Nanobody variants against a bacterial HD/PDEase domain-containing protein

The only tryptophan in the target sequence sits in a loop at the site examined here, where leucine-rich helices meet loops. The target is a bacterial HD/PDEase domain-containing protein, possibly a single domain of it, and the binder is a nanobody. All structures and binding effects are computed predictions, with no experimental measurement behind them.

Target sequence: MNDLEALKNLVLAPYIIKATALIAVDRKVGGNQFRHSFSTLGILLDYKFFNDSILLKASLLHDFLEDLPDADVDEIRWIDHESKQVVELVLEVTKRKDETKSQYLERVLNSGSRNALILKCADRISNLTDLHRDTHTEQKISDYLDQTEKYVIPMAQKVNKDMVIELTDLVAKRREISKMMEDDKSGEKGHRNTI

Starting nanobody: QVQLVESGGGLVQPGGSLRLSCAASGFTLSDVVSSWVRQAPGEGFEWVSSINPDGRIQDGDSAKGRFTTSRDDAKNTLYLQMSNLQPEDTGVYYCATIEWFSVRDFRVSWGQGTQVTVSS

Here is the predicted structure of the unmutated complex.
Amino acid sequence: MNDLEALKNLVLAPYIIKATALIAVDRKVGGNQFRHSFSTLGILLDYKFFNDSILLKASLLHDFLEDLPDADVDEIRWIDHESKQVVELVLEVTKRKDETKSQYLERVLNSGSRNALILKCADRISNLTDLHRDTHTEQKISDYLDQTEKYVIPMAQKVNKDMVIELTDLVAKRREISKMMEDDKSGEKGHRNTI
Amino acid sequence: QVQLVESGGGLVQPGGSLRLSCAASGFTLSDVVSSWVRQAPGEGFEWVSSINPDGRIQDGDSAKGRFTTSRDDAKNTLYLQMSNLQPEDTGVYYCATIEWFSVRDFRVSWGQGTQVTVSS
Repeated sequence: MNDLEALKNLVLAPYIIKATALIAVDRKVGGNQFRHSFSTLGILLDYKFFNDSILLKASLLHDFLEDLPDADVDEIRWIDHESKQVVELVLEVTKRKDETKSQYLERVLNSGSRNALILKCADRISNLTDLHRDTHTEQKISDYLDQTEKYVIPMAQKVNKDMVIELTDLVAKRREISKMMEDDKSGEKGHRNTI
Repeated sequence: QVQLVESGGGLVQPGGSLRLSCAASGFTLSDVVSSWVRQAPGEGFEWVSSINPDGRIQDGDSAKGRFTTSRDDAKNTLYLQMSNLQPEDTGVYYCATIEWFSVRDFRVSWGQGTQVTVSS
């Protein structure tokens, strides 16, 4: 089993340990950012990126610099022989303070490396999977789905057609759920009258 | 039954040395990646070092030049030889392992830790 052999020799512990700082960072959907980092890693494994050690390592730290404002790049730059490449990838998928969310997503789409595109797609799949538990407003959720269609699905189109399918399905399903919640709030008003 | 048991911690003066042990049972250490991690009071976890099944070692910043990681396959035991200890090395030291059963199924194991205190 060549894929399993690659994983058995992959040293993830240093990246897992750095990511434990994210346990204290709560998520609106429940859980924490450390759990999300593992979900992102799991999605990459489901898409069979077993041999891309830079990508797998970066998935564990992709929110590290964004969510921990006191974190220093040097905390993750010197972990191992790959960590400089891991840092470069993490920086590609970290929103900069002077960027709007749209500017950030445009930069990743237009200028991101192949691995940055893949990682952002996996990150978005993780967030969309849990979106039904999100406590944000309906408008913020709708904006998130719009951003996914405008920026993240085009990222997937460049790198992985199965991610295009999954992102498209997740967006469609989440819009159906939002519509059902809207109809429930409306109650018996405005339900159909058909023959 | 999987178990990791750390030992060898204690009180030591600055500049001193300690050797930590992590005895594993229920699985073979040479089949997994094994790591030393530590946690100072009120702080997050810090990775110290790892050793691969093939014996390759990777050291974190805290370990470089001062700590040596090794594994005794006959005793199924992981070691951390620490030298030139300083007060900032104070904390609880854990061994941790990742064991892969398939490309989607793994087990992370963690010991109870051993206290290292560096104080004059």

Numbering is sequential along each chain, not by an antibody scheme. Mutations are always in the binder, and each variant is compared with the parent sequence, the best design up to that point. The starting nanobody has no reliably modelled position on the target.

Variant 1. Valine 33 to aspartate adds a charge in CDR1, where no contacts can yet be assigned. The variant ranks lower and also lacks a dependable binding mode, so no structural reason can be given.

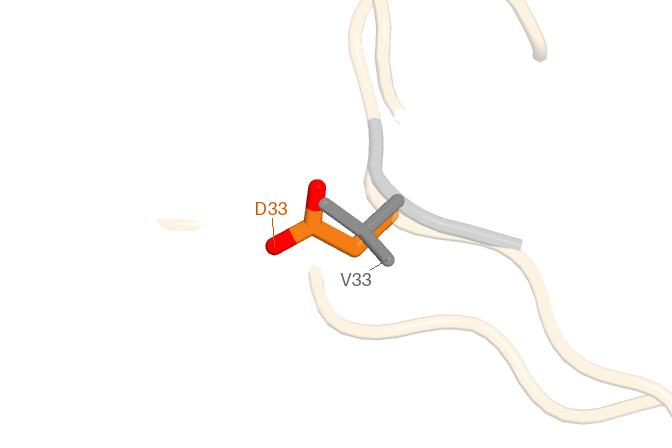
Valine 33 to aspartate with the parent overlaid, the old side chain gray and the new orange; target residues, blue in these close-ups, are too distant to appear. Dashes in these pictures mark polar contacts in a single prediction; only those that persist from model to model count as bonds in the text.

Variant 2. Serine 50 to leucine and glutamine 58 to tryptophan enlarge CDR2 side chains, while arginine 104 to serine shortens one in CDR3. None has a known target partner. Predicted binding is weaker, and the placement remains uncertain.

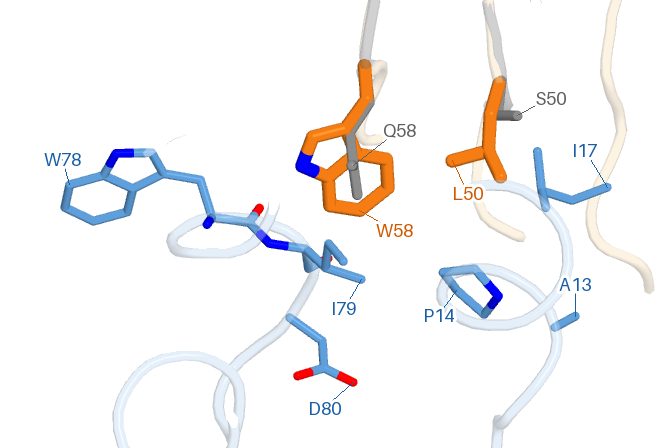
Glutamine 58 to tryptophan and serine 50 to leucine, parent overlaid, with target Pro14, Trp78 and Ile79.

Variant 3. Isoleucine 98 to leucine, tryptophan 100 to phenylalanine and valine 103 to proline reshape hydrophobic CDR3 residues with no assigned contacts. The set ranks worse, again without a trustworthy complex to explain why.

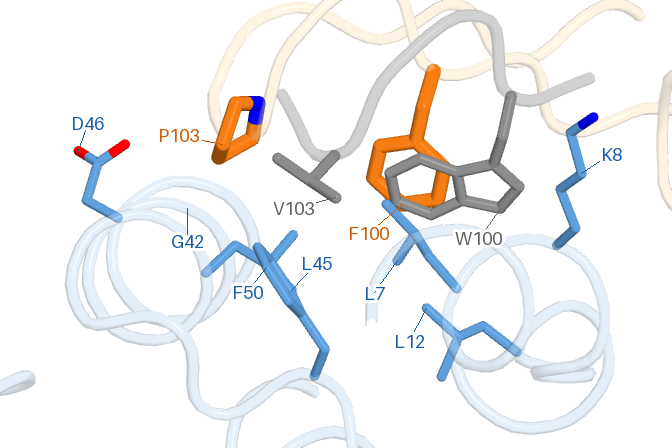
Tryptophan 100 to phenylalanine and valine 103 to proline, with target Leu7, Leu45 and Phe50.

Variant 4. Glutamine 58 to tyrosine in CDR2 accompanies phenylalanine 101 to leucine and arginine 104 to tyrosine in CDR3, all at positions without established contacts. The variant is predicted to bind far better and becomes the parent sequence. In the now well-defined complex, Tyr58 lies against target Val11 and Tyr104 against target Leu45 and Phe50, while Leu101 makes no consistent contact. The new rings plausibly cover nonpolar surface, although no mutation can be credited alone.

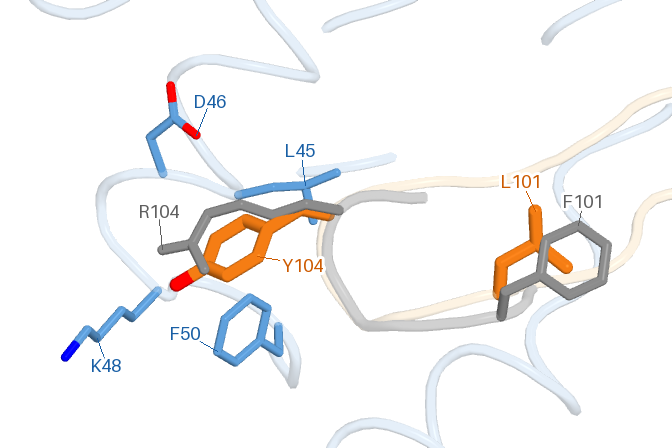
Arginine 104 to tyrosine and phenylalanine 101 to leucine, with target Leu45, Lys48 and Phe50.

Variant 5. Serine 35 to alanine, isoleucine 98 to tyrosine and serine 102 to tyrosine alter residues that graze target Ala13, Ala13 and Ile16, and Leu4, respectively. The variant ranks far lower and loses its defined placement. These edges may lack room for aromatic rings.

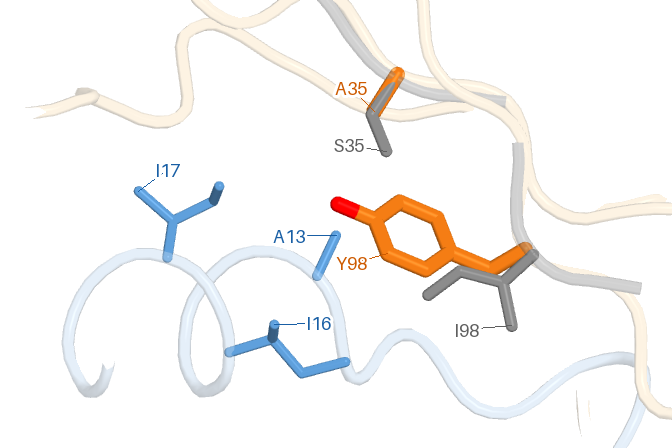
Isoleucine 98 to tyrosine and serine 35 to alanine, overlaid on the parent complex, with target Ala13, Ile16 and Ile17.

Variant 6. Proline 53 to serine joins tryptophan 100 to phenylalanine and valine 103 to proline. Pro53 rests on target Lys8 and Asn9. Trp100 hydrogen-bonds to the target Leu7 backbone and contacts Leu7, Lys8 and Leu45, while Val103 meets target Asp3, Leu4, Leu7 and Phe50. Predicted binding is much weaker, with no reliable complex. Phenylalanine lacks the indole hydrogen-bond donor, one of several possible causes.

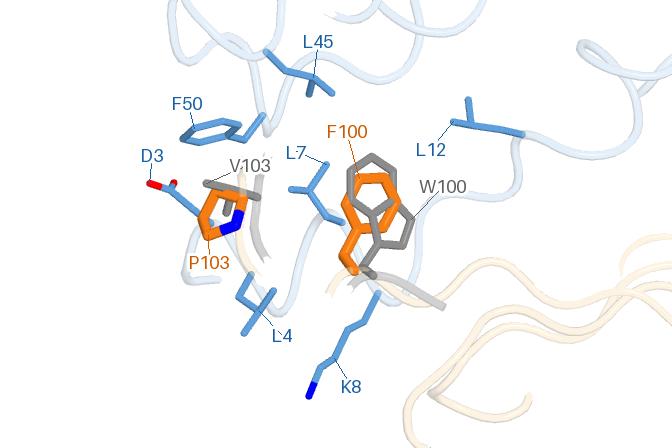
Valine 103 to proline and tryptophan 100 to phenylalanine, with target Leu4, Leu7 and Phe50.

Variant 7. Valine 103 to tryptophan enlarges the side chain lodged among target Asp3, Leu4, Leu7 and Phe50. This mutation alone is predicted to be very harmful, leaving the binding mode unresolved. A space that suits valine is probably too tight for an indole.

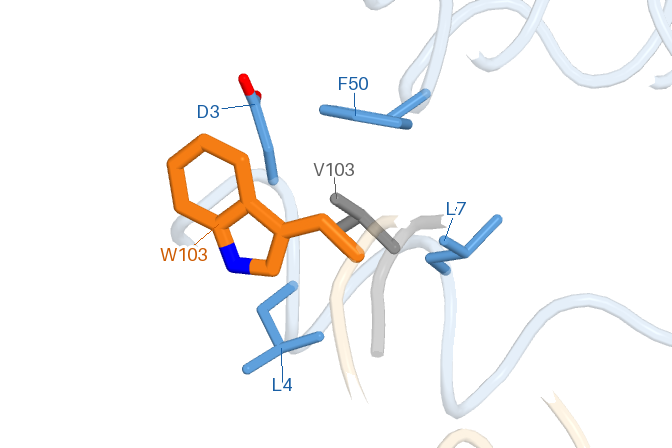
Valine 103 to tryptophan, with target Asp3, Leu4, Leu7 and Phe50.

Variant 8. Valine 33 to isoleucine and tyrosine 58 to glutamine change residues touching target Val11. Asparagine 52 to glutamine lengthens a side chain that hydrogen-bonds to the target Asn9 backbone. The variant ranks far worse and cannot be placed with confidence. Disturbed packing around target Val11 may contribute.

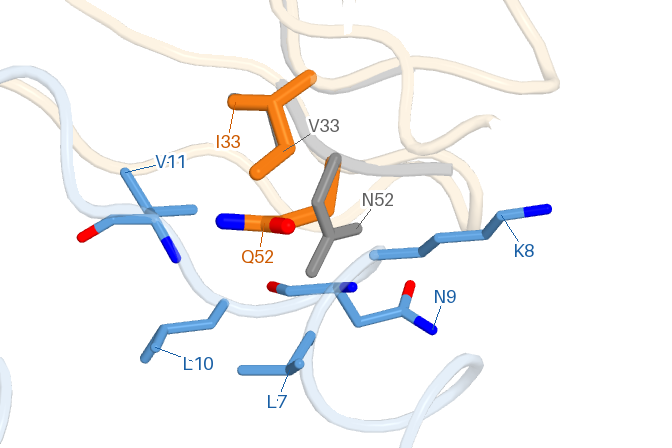
Valine 33 to isoleucine and asparagine 52 to glutamine, overlaid on the parent complex, with target Asn9 and Val11.

Variant 9. Serine 35 to aspartate, at the edge of target Ala13, is combined with tryptophan 100 to tyrosine and valine 103 to proline, both against target Leu7 and its neighbours. The variant is predicted to bind worse. Asp35 packs against target Ala13, but Tyr100 keeps only Leu7, without the hydrogen bond, and Pro103 only Phe50. Binder Trp47 also leaves target Ala13 and Ile17. These losses seem to outweigh new contacts from binder Ser50 to target Val11 and Tyr58 to target His81.

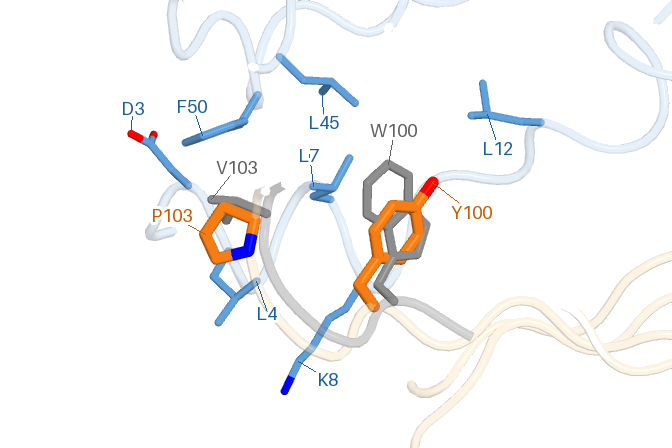
Valine 103 to proline and tryptophan 100 to tyrosine, with target Leu7, Leu45 and Phe50.

Variant 10. Proline 53 to phenylalanine, tyrosine 58 to leucine and tryptophan 100 to methionine replace rings lying on target Lys8 and Asn9, Val11, and the Leu7 patch, respectively. The result ranks much lower, with no settled orientation. Any of the three could be responsible.

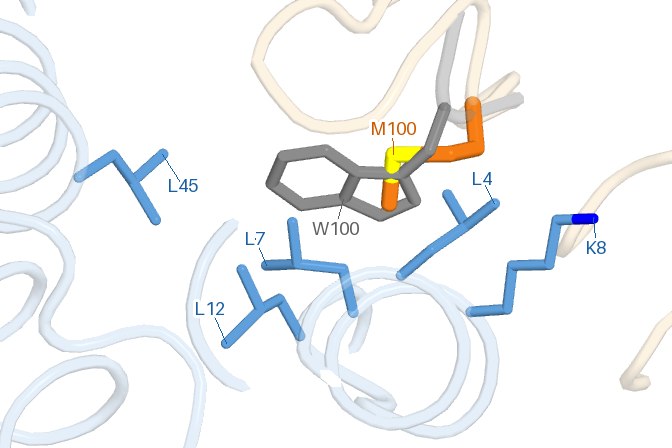
Tryptophan 100 to methionine, with target Leu7, Lys8 and Leu45.

Variant 11. Valine 33 to tryptophan adds bulk at target Val11, while asparagine 52 to threonine and aspartate 54 to histidine change residues hydrogen-bonded to target Asn9. Predicted binding is far weaker and the complex becomes uncertain, possibly through crowding at position 33.

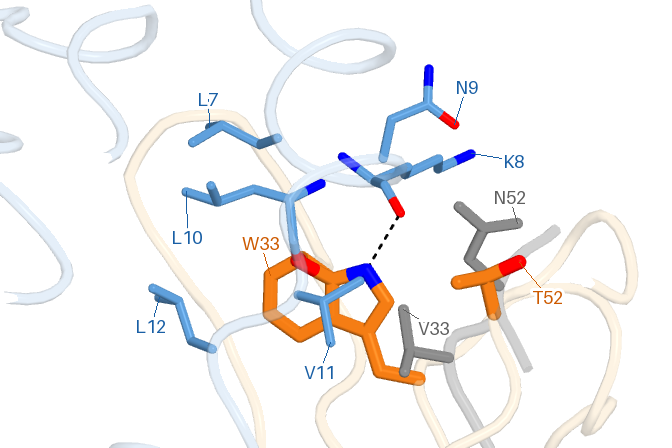
Valine 33 to tryptophan and asparagine 52 to threonine, with target Asn9, Leu10 and Val11.

Variant 12. Aspartate 54 to glutamate lengthens a CDR2 residue whose backbone hydrogen-bonds to target Asn9. The mutation is predicted to be helpful and is carried forward. Glu54 keeps that bond and also packs against target Asn9, suggesting that the extra methylene adds reach while preserving the charge.

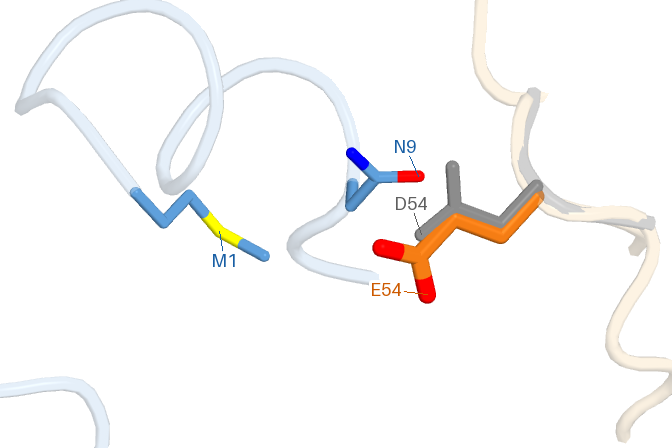
Aspartate 54 to glutamate, with target Met1 and Asn9.

Variant 13. Serine 35 to aspartate, beside target Ala13, comes with proline 53 to methionine, on target Lys8 and Asn9, and tyrosine 104 to glycine, on target Leu45, Asp46 and Phe50. The variant ranks far lower. Asp35 contacts target Ala13, Val33 reaches Asn9, and Met53 keeps proline's partners while adding a backbone hydrogen bond to Asn9. However, binder Asn52 and Glu54 lose their bonds to that residue, and Gly104 has no steady partner. Lost aromatic packing and a rearranged CDR2 may both matter.

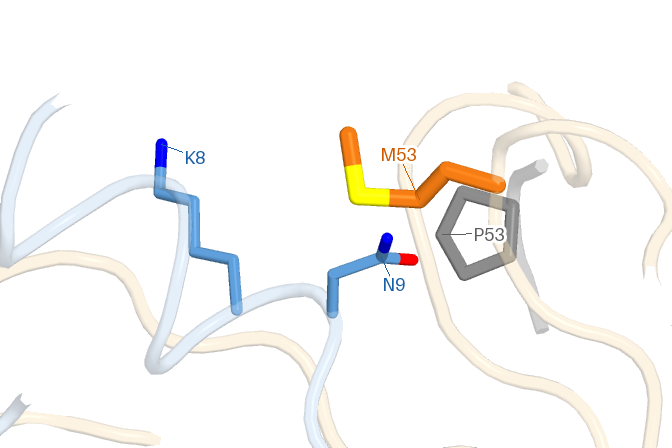
Proline 53 to methionine, with target Lys8 and Asn9.

Variant 14. Proline 53 to threonine puts a polar side chain against target Lys8 and Asn9. The variant is predicted to bind much worse. Thr53 hydrogen-bonds to target Asn9, but proline's packing disappears, as do the bonds from binder Asn52 and Glu54. The rigid proline probably holds CDR2 in a shape that positions its neighbours.

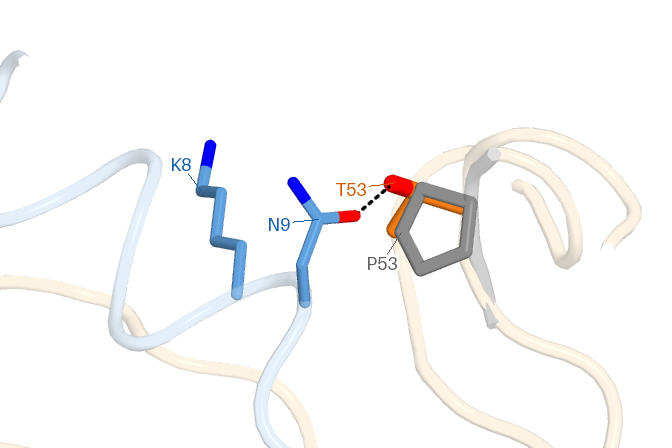
Proline 53 to threonine, with target Lys8 and Asn9.

Variant 15. Aspartate 31 to serine and serine 35 to aspartate change CDR1 residues that brush target Lys8 and Ala13, respectively. Asparagine 52 to leucine replaces a hydrogen-bond partner of the target Asn9 backbone. The variant ranks higher and becomes the parent sequence. Ser31 remains peripheral, Asp35 packs against target Ala13, and Leu52 settles on target Val11. Binder Val33, Trp47 and Tyr58 gain target Asn9, Ile79 and Asp80, respectively, while Trp47 leaves Ala13, Pro53 leaves Lys8, and Glu54 loses its hydrogen bond. Nonpolar packing may compensate for the lost bonds, but the mutations are not separated, and Asp35 also occurs in lower-ranked variants.

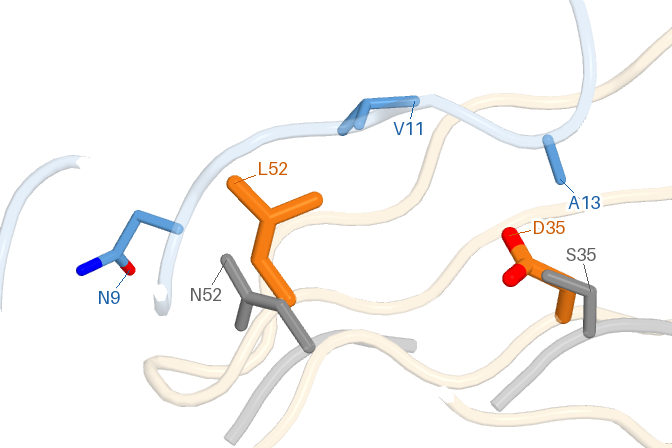
Asparagine 52 to leucine and serine 35 to aspartate, with target Asn9, Val11 and Ala13.

Variant 16. Proline 53 to leucine, on target Asn9, accompanies arginine 56 to asparagine and serine 102 to methionine, which skim target His81 and Leu4, respectively. The combination ranks far worse. Leu53 shifts to target Lys8, Asn56 has no consistent contact, and Met102 stays marginal. Binder Tyr58 loses the hydrogen bond it makes to target His81 in the parent, again suggesting a disturbed CDR2.

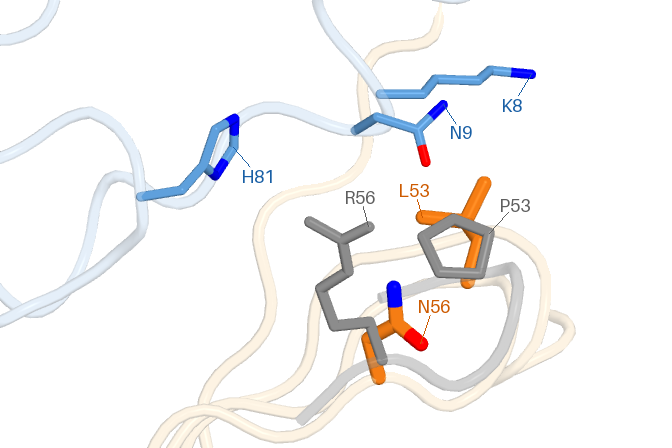
Proline 53 to leucine and arginine 56 to asparagine, with target Lys8, Asn9 and His81.

Variant 17. Valine 33 to tyrosine enlarges the CDR1 residue resting on target Asn9 and Val11. Predicted binding is far weaker, and no dependable placement remains. As with tryptophan here, the ring likely does not fit.

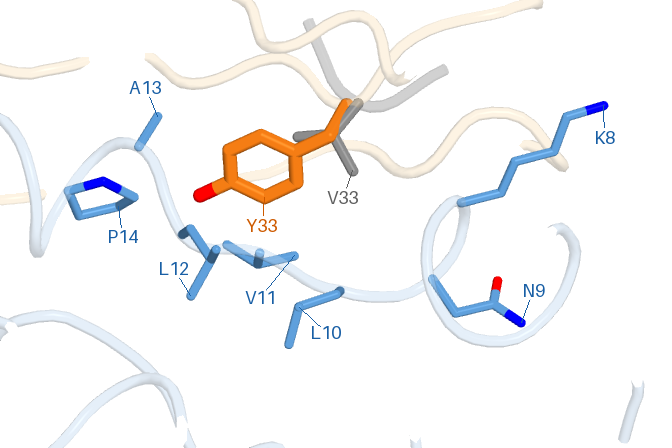
Valine 33 to tyrosine, with target Asn9, Val11 and Leu12.

Variant 18. Proline 53 to aspartate, tryptophan 100 to phenylalanine and valine 103 to arginine alter contacts with target Asn9, Leu7 and Lys8, and the Leu4 and Phe50 patch, respectively. The set is predicted to be very harmful and yields no well-defined complex. A long, charged arginine seems ill suited to that mostly nonpolar patch, although its effect is not isolated.

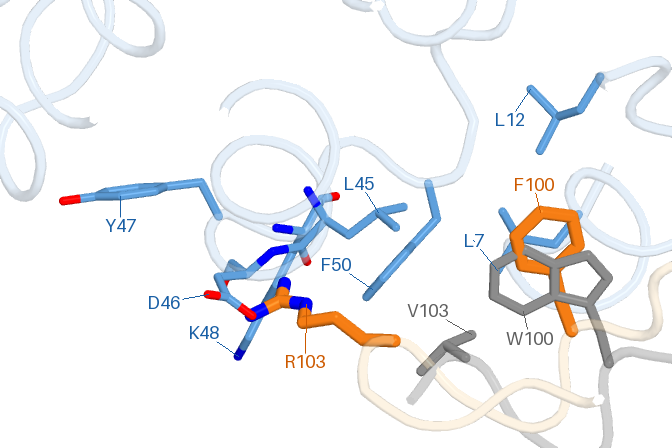
Valine 103 to arginine and tryptophan 100 to phenylalanine, overlaid on the parent complex, with target Leu7, Leu45 and Phe50.

The best design is variant 15, which retains the mutations of variants 4 and 12. It ranks far above the start and has a confidently predicted interface.

Final nanobody: QVQLVESGGGLVQPGGSLRLSCAASGFTLSSVVSDWVRQAPGEGFEWVSSILPEGRIYDGDSAKGRFTTSRDDAKNTLYLQMSNLQPEDTGVYYCATIEWLSVYDFRVSWGQGTQVTVSS

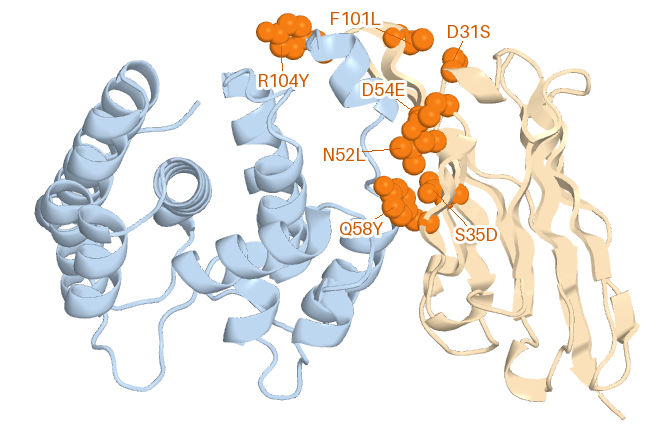
The final complex, with the target pale blue, the binder pale orange and side chains differing from the start as orange spheres.

Against this target, the predictions favor closely fitted, largely nonpolar contacts. In CDR3, they favor Trp100 bonded to the target Leu7 backbone, compact Val103 between target Leu4, Leu7 and Phe50, Tyr104 on Phe50, and Ile98 on Leu12. Binder Val33, Leu52 and Tyr58 surround target Val11, with the tyrosine also hydrogen-bonding to target His81. Pro53 is favored at target Asn9, and glutamate over aspartate beside it at binder position 54. Binder Asp35 meets target Ala13, while the unmutated framework residues Val37 and Phe45 cover target Ile17, and Trp47 covers target Pro14 and Ile79.

The predictions most directly disfavor large aromatics at binder positions 33 and 103 and giving up Pro53 for a polar side chain. Every replacement of Trp100 also ranks lower, although always alongside other mutations.